Antibody design against a Rubrobacteraceae RelE/ParE family toxin

The target was a type II toxin-antitoxin system toxin of the RelE/ParE family from a Rubrobacteraceae bacterium, possibly one domain of the full protein. The site was an arginine-rich surface of loops and strands bordered by helices, and the binder was an antibody Fv. All structures and binding outcomes here were computed, and none was measured.

Target sequence: MGTSSPKRRLFVNRAGVESLLELPKNIQRQALRKMGTVEAAPESAGYPLRKPLQGFRGIHSGRYRIIWRLLTLAEGEVAAEVVYVGIRSEGAQRDAYAELQKHFNALDL

Starting Fv: VH: EVQLQESGPSLVKPSQTLSLTCSVTGDSVDSGDWSWIRKFPGNKLEYMGYIESYGGEYYHPSLKSRISITRDTSKNQYYLQLNSVTTEDTATYYCASDFLDVWGAGTTVTVSS VL: DIVLTQSPATLSVTPGDSVSLSCRASQSIDNELHWYQQKSHESPRLLIKYANQLESGIPSRFSGSGSGTDFTLSINSVETEDFGMYFCQQEFDDPFTFGGGTKLEIK

Modelled complex:
Amino acid sequence: MGTSSPKRRLFVNRAGVESLLELPKNIQRQALRKMGTVEAAPESAGYPLRKPLQGFRGIHSGRYRIIWRLLTLAEGEVAAEVVYVGIRSEGAQRDAYAELQKHFNALDL
Amino acid sequence: EVQLQESGPSLVKPSQTLSLTCSVTGDSVDSGDWSWIRKFPGNKLEYMGYIESYGGEYYHPSLKSRISITRDTSKNQYYLQLNSVTTEDTATYYCASDFLDVWGAGTTVTVSS
Amino acid sequence: DIVLTQSPATLSVTPGDSVSLSCRASQSIDNELHWYQQKSHESPRLLIKYANQLESGIPSRFSGSGSGTDFTLSINSVETEDFGMYFCQQEFDDPFTFGGGTKLEIK
């Protein structure tokens, strides 16, 4: 997928794509625009997350969050790997951070 | 049940820093998400910003260069700091939980020489 | 910024009347519209979230409707405890904004 676009600094992994596609279409477009901000400065955009989500960064778009971590590409260039896009909701039910934590814990054991 | 109470000065001089405290009971400040809202004379409300338990933050763009929201887990409090105030910052300041379902009582701050 | 315009600014009614309060957004905000009540000398109270979801503990005489740009808060048979200010609020996009409010007062 990035075969013709050198210097791409943002990728969306499978979980990121799946979570994005579950959102309403207008929210998908809004999130894609905000990903431009992330791509421009993956290591400094948004805010670092605290434990238990240390190592991820987030940025908001209204009530929605785009969550990524940093990748080191060939030749040392840094890119964003978007791992989740979701809503912040009251409580943990369907909350973007809670959903990411469930996925992260399931992969660890 | 969660309860919130603002405290701080009622009068601040222009160019000074406004510092307010929100005391939280019934929940841990470290595990919650916390907001500051203000109401100007004339009943206009402004969402100033919030901080999240997971580290996220939001500040109103017009305030971004001079606002800070922080927390202190040992005191179970969170804070508003607004630098370089002018008379236009005269308002009633509220702390509130995220999604604005629990509010403090409000504290009125006048910015005047 | 998304501007929320509430009308009317003041609505004078007799207890028992049914009323509708309007909130118009300057662009579509889907259903991301919330309603608050603020009585004299009290903090705001959340009434309706997501345009039409009644908050727990709020009387069923309150209801919300609308989507996109036009939203309505309805009060069926106003009670004396309902007088005060009503605000709409959006969190669809930054910055989060409130409407200018509608004052519901006794005729």

The site included target R50, R63, R65 and R88, along with H60, E90 and Y97. Antibody numbering runs sequentially along each chain. Each round was compared with the parent sequence, meaning the best design up to that point.

Round 1. The replacement was heavy-chain E52→M in CDR-H2. The glutamate had formed salt bridges with target R65 and R88, and had both hydrogen-bonded to and rested against target Y97. The modelled interaction got weaker. No reliable pose emerged, but methionine has no charge to offer the arginines, which probably explains the loss.

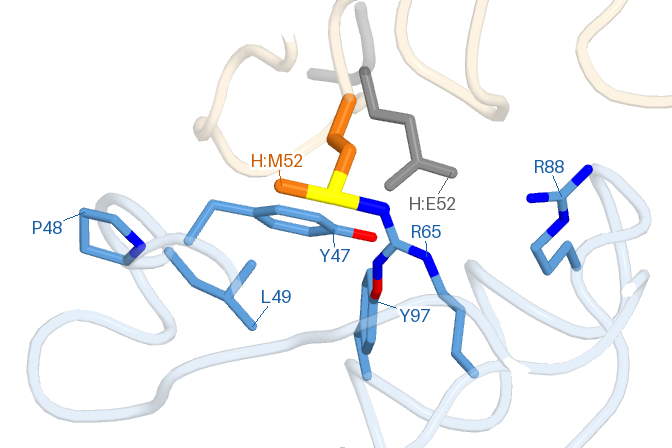
Heavy-chain E52→M near target R65, R88 and Y97, with the old side chain gray, the new one orange and target residues blue. Dashes in these pictures mark polar contacts in a single prediction; some don't hold up in repeat predictions, and the text doesn't count them.

Round 2. Heavy-chain Y50→L replaced a CDR-H2 tyrosine that hydrogen-bonded to target R65. This made the modelled interaction much stronger, and the variant became the parent sequence. Leucine only grazed target H60 and R65. Elsewhere, heavy-chain D98 gained a salt bridge with target R63 and light-chain D94 settled against target S61, while light-chain Y50 left R63. A smaller, neutral side chain may have let its neighbours fit the target better.

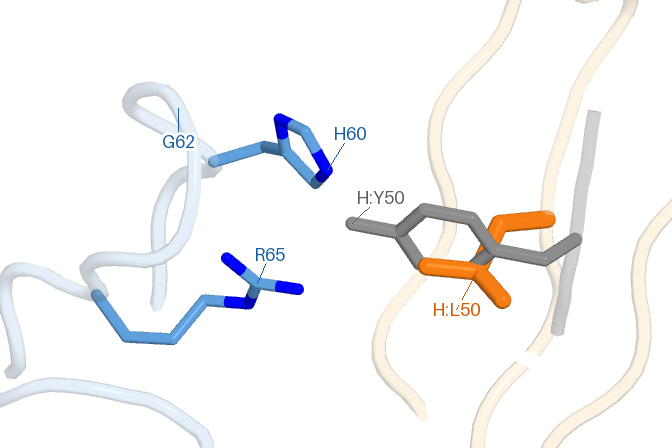
Heavy-chain Y50→L with target H60, G62 and R65.

Round 3. Heavy-chain D98→E lengthened the CDR-H3 acid that paired with target R63. The modelled interaction was much weaker. The glutamate bridged to target R65 and R88 instead. Other contacts shifted too, with the light chain gaining some at target R63 and E90 but losing others at N26, H60 and S61. In this parent sequence, the extra reach seems to have drawn the acid away from R63 and unsettled the light chain.

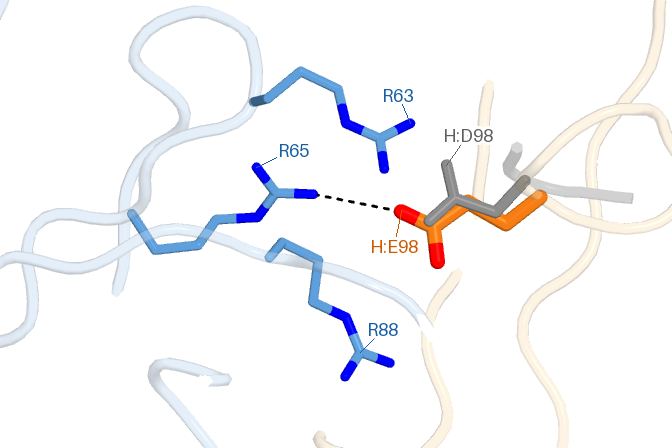
Heavy-chain D98→E with target R63, R65 and R88.

Round 4. In CDR-H2, heavy-chain Y58→I replaced a ring that lay against target H60. The result was a weaker modelled interaction. Isoleucine still met H60, but light-chain F96 no longer did, and new light-chain contacts with target Q30 and E90 did not compensate. A flat ring probably suited the histidine better than a branched side chain.

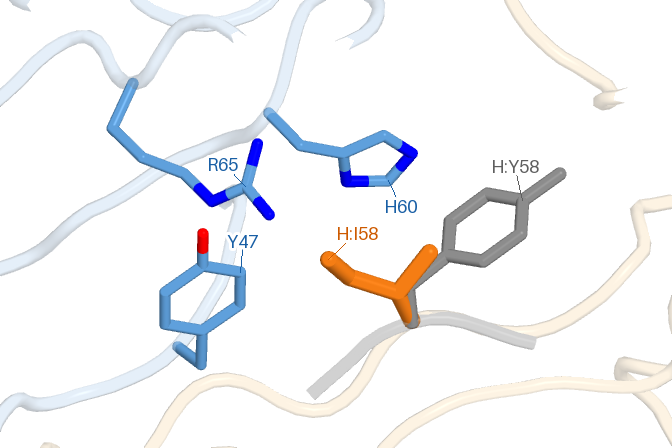
Heavy-chain Y58→I with target Y47, H60 and R65.

Round 5. Heavy-chain F99→V altered a CDR-H3 residue nestled against target R63, R88, S89 and E90. The modelled interaction weakened sharply. Valine kept only a faint touch on R63, while heavy-chain E52 lost its packing with target Y97 and light-chain D94 its hydrogen bond to target H60. Valine was probably too small to cover the surface that the ring had filled.

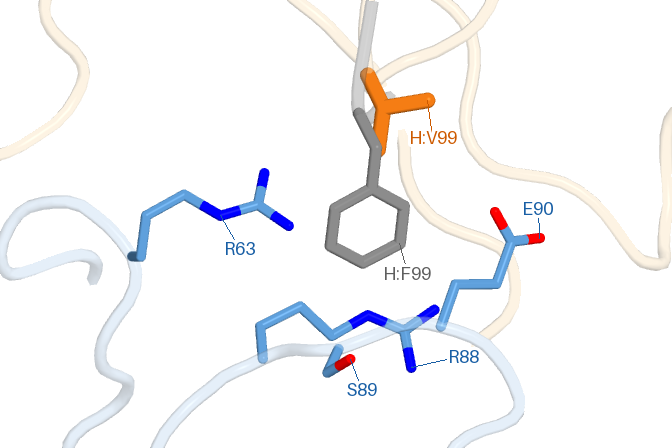
Heavy-chain F99→V with target R63, R88, S89 and E90.

Round 6. Heavy-chain G56→W put a large side chain on a CDR-H2 glycine that had only brushed target Y47 and Y97. A much weaker modelled interaction followed, with no dependable pose. Tryptophan may have crowded the target or distorted a loop that relied on glycine's flexibility.

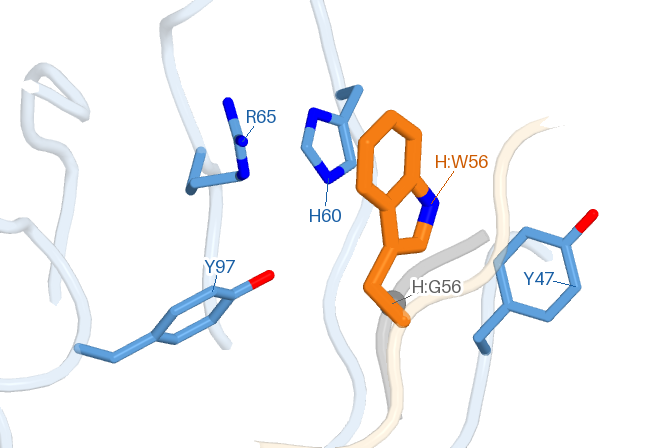
Heavy-chain G56→W with target Y47, H60, R65 and Y97.

Round 7. Heavy-chain F99→W enlarged the ring lying against target R63, R88, S89 and E90. The modelled interaction got weaker. Tryptophan touched the same residues, and light-chain K49 gained a salt bridge with target E90, so the contacts did not explain the decline. Taken with round 5, the result suggested a space sized for phenylalanine.

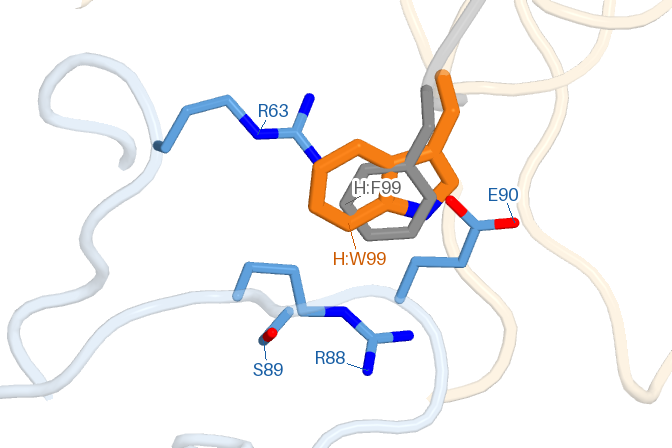
Heavy-chain F99→W with target R63, R88, S89 and E90.

Round 8. The replacement was heavy-chain Y54→R in CDR-H2. The tyrosine had rested against target P52, L53 and Y97, hydrogen-bonded to target Q101, and made a backbone-to-backbone hydrogen bond with target R50. The modelled interaction became far weaker, and the complex could not be placed with confidence. Arginine likely fitted this largely hydrophobic patch poorly, while bringing positive charge to an already basic site.

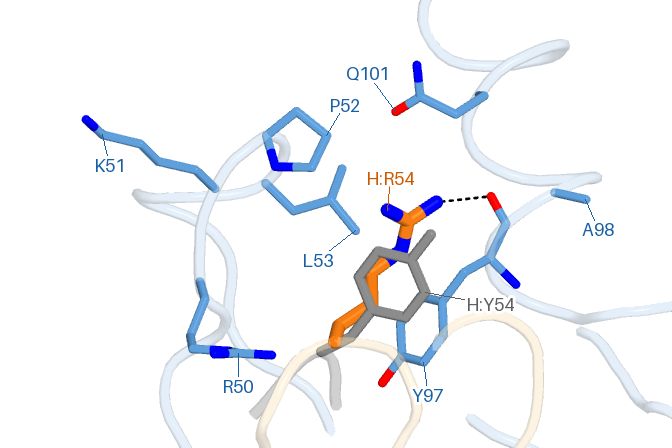
Heavy-chain Y54→R with target R50, P52, L53, Y97 and Q101.

Round 9. Heavy-chain Y58→L put another aliphatic residue in place of the ring against target H60. This weakened the modelled interaction greatly. Leucine kept contact with H60, but light-chain D94 lost its hydrogen bond to H60 and its contact with target S61, and light-chain F96 came away from H60. As in round 4, the tyrosine appeared to support the way both chains gathered around the histidine.

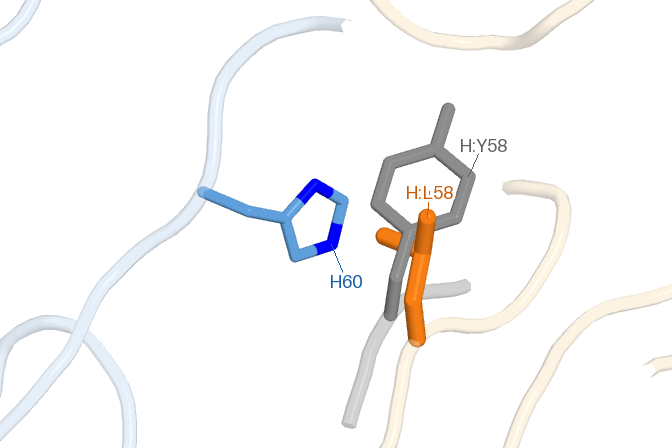
Heavy-chain Y58→L with target H60.

Round 10. Light-chain E32→L replaced a CDR-L1 acid that made only glancing contact with target I27, R63 and Y64. The modelled interaction got stronger, and this variant became the parent sequence. Leucine lay against R63, and light-chain K49 formed a salt bridge with target E90. The glutamate had not been paired with the arginine, so covering its hydrocarbon stem was probably a better use of the position.

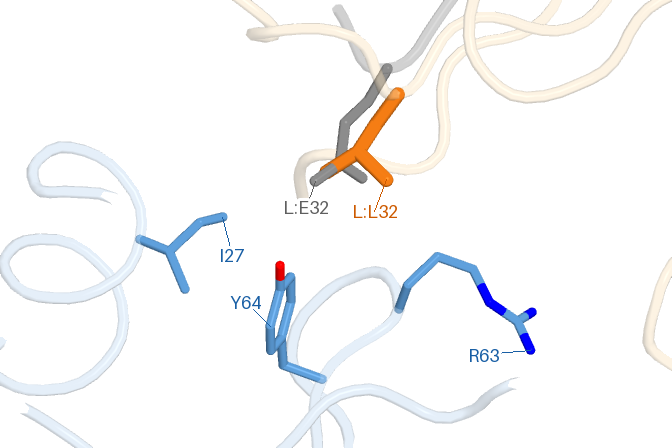
Light-chain E32→L with target I27, R63 and Y64.

Round 11. Heavy-chain D98→E and D101→N were made together in CDR-H3. D98 had a salt bridge with target R63, and D101 sat near the like charge of target E90. The pair strengthened the modelled interaction, and both were carried into the parent sequence. E98 now bridged to target R63, R65 and R88, and N101 hydrogen-bonded to E90, plausibly relieving a repulsion. Unlike in round 3, the glutamate kept R63. Both N101 and light-chain L32 were new since then, however, so the gain could not be assigned to either replacement alone.

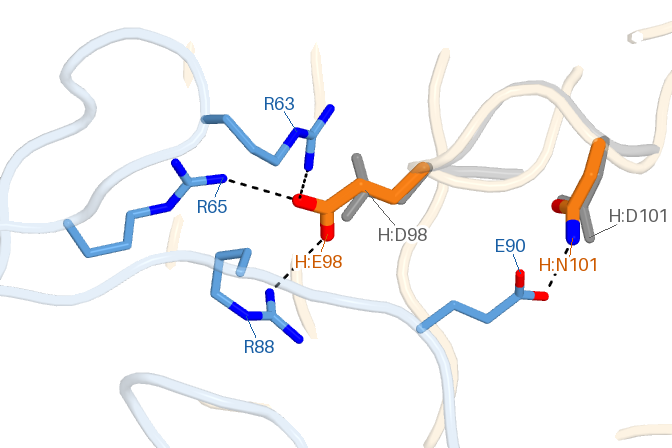
Heavy-chain D98→E and D101→N with target R63, R65, R88 and E90.

Round 12. Heavy-chain Y54→F was combined with heavy-chain E98→S. Y54 had occupied the patch at target P52, L53 and Y97 and hydrogen-bonded to target Q101, while E98 had paired with target R63, R65 and R88. The modelled interaction came out much weaker. Phenylalanine kept the packing and the backbone bond to target R50 but lost Q101. Serine scarcely reached R63, and light-chain D94 lost packing with target H60 and S61. The missing salt bridges were a likely cause, though the missing hydroxyl may also have mattered.

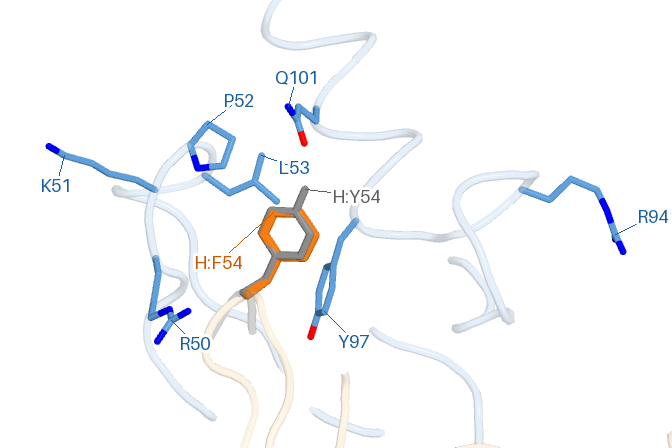
Heavy-chain Y54→F with target R50, P52, L53, Y97 and Q101.

Round 13. Heavy-chain D30→G removed a CDR-H1 side chain that formed a salt bridge with target R50. The modelled interaction was essentially unchanged, and the parent sequence kept D30. Glycine made no lasting contact with the target. The salt bridge evidently added little, perhaps because it was exposed to water.

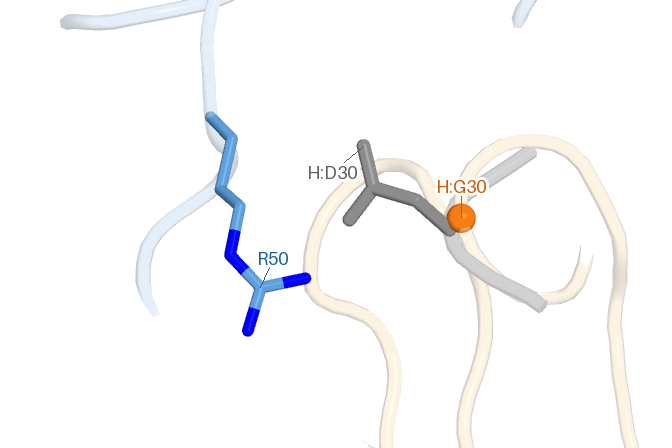
Heavy-chain D30→G with target R50.

Round 14. Heavy-chain D33→N, also in CDR-H1, neutralised an acid paired with target R88. The modelled interaction got much weaker. Asparagine hardly touched R88. Since the two side chains are similar in size, the charge itself was probably what counted.

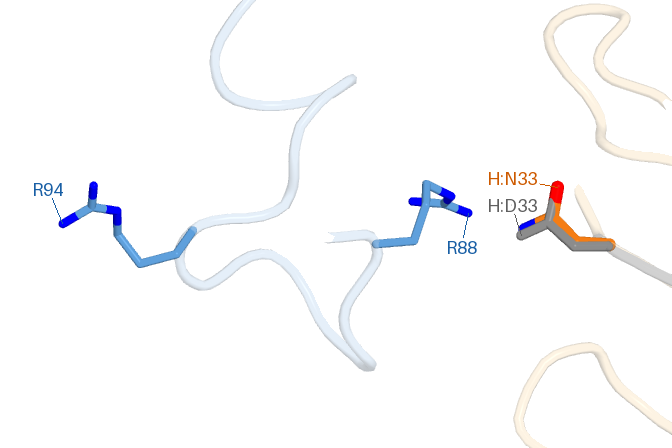
Heavy-chain D33→N with target R88 and R94.

Round 15. Light-chain L32→P replaced the leucine resting against target R63. The modelled interaction weakened. Proline made only marginal contact with R63. Light-chain D30 lost packing with target N26 and heavy-chain S53 lost its backbone hydrogen bond to target R50, although heavy-chain Y59 met target Y47. Proline probably lacked leucine's reach and may have reshaped the loop.

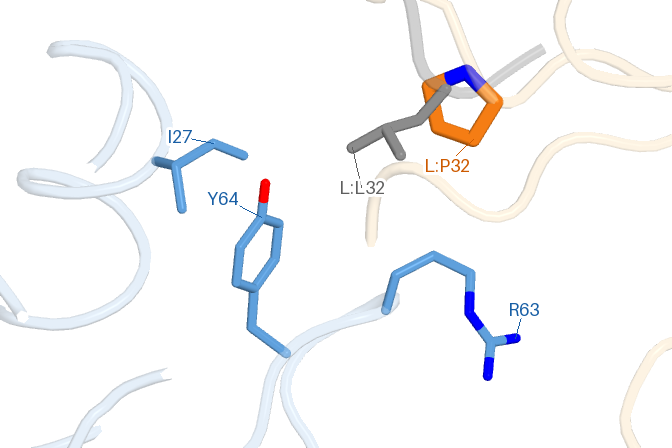
Light-chain L32→P with target I27, R63 and Y64.

Round 16. Heavy-chain L50→K replaced the leucine that lightly touched target H60 and R65. The modelled interaction was far weaker. Lysine placed a positive charge near target R63 and R65. Heavy-chain E98 lost its salt bridges to target R65 and R88, and heavy-chain E57 came away from target Y47. The lysine likely repelled the arginines and may have competed with them for E98.

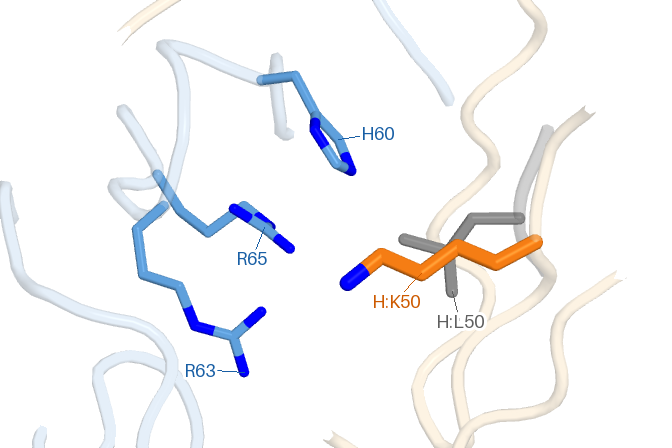
Heavy-chain L50→K with target H60, R63 and R65.

The best design overall came from round 11 and carried heavy-chain Y50→L, D98→E and D101→N with light-chain E32→L. Its modelled interaction was much stronger than that of the starting Fv, and its interface was predicted with confidence.

Final Fv: VH: EVQLQESGPSLVKPSQTLSLTCSVTGDSVDSGDWSWIRKFPGNKLEYMGLIESYGGEYYHPSLKSRISITRDTSKNQYYLQLNSVTTEDTATYYCASEFLNVWGAGTTVTVSS VL: DIVLTQSPATLSVTPGDSVSLSCRASQSIDNLLHWYQQKSHESPRLLIKYANQLESGIPSRFSGSGSGTDFTLSINSVETEDFGMYFCQQEFDDPFTFGGGTKLEIK

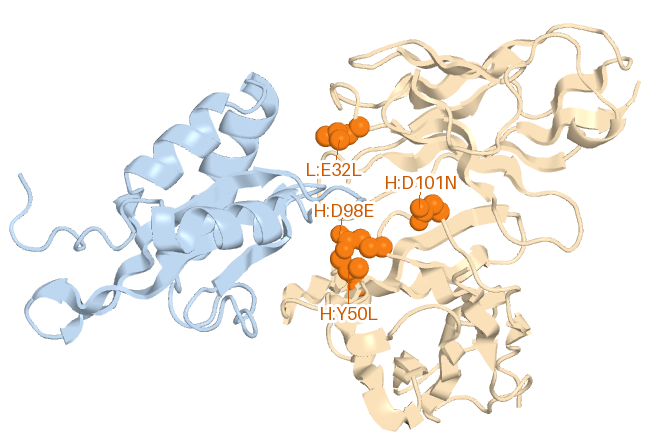
The whole final complex, with the target pale blue, the binder pale orange and side chains that differ from the start as orange spheres.

The predictions favored acids facing target R63, R65 and R88, supplied by heavy-chain D33, E52 and E98, whereas the heavy-chain D30 bridge to target R50 appeared dispensable. E98 was favored only in a design that also had light-chain L32 and a neutral heavy-chain N101 beside target E90. Aromatic side chains carried much of the packing: heavy-chain Y54 at target P52, L53 and Y97, heavy-chain Y58 at target H60, and heavy-chain F99 between target R63 and R88 to E90. Leucine was preferred at heavy-chain 50, beside the charged cluster, and at light-chain 32, against target R63. The predictions argued against positive charge at heavy-chain 50 or 54, loss of the acid at heavy-chain 33 or 52, aliphatic residues at heavy-chain 58, bulk at heavy-chain 56, a smaller or larger side chain at heavy-chain 99, and proline at light-chain 32.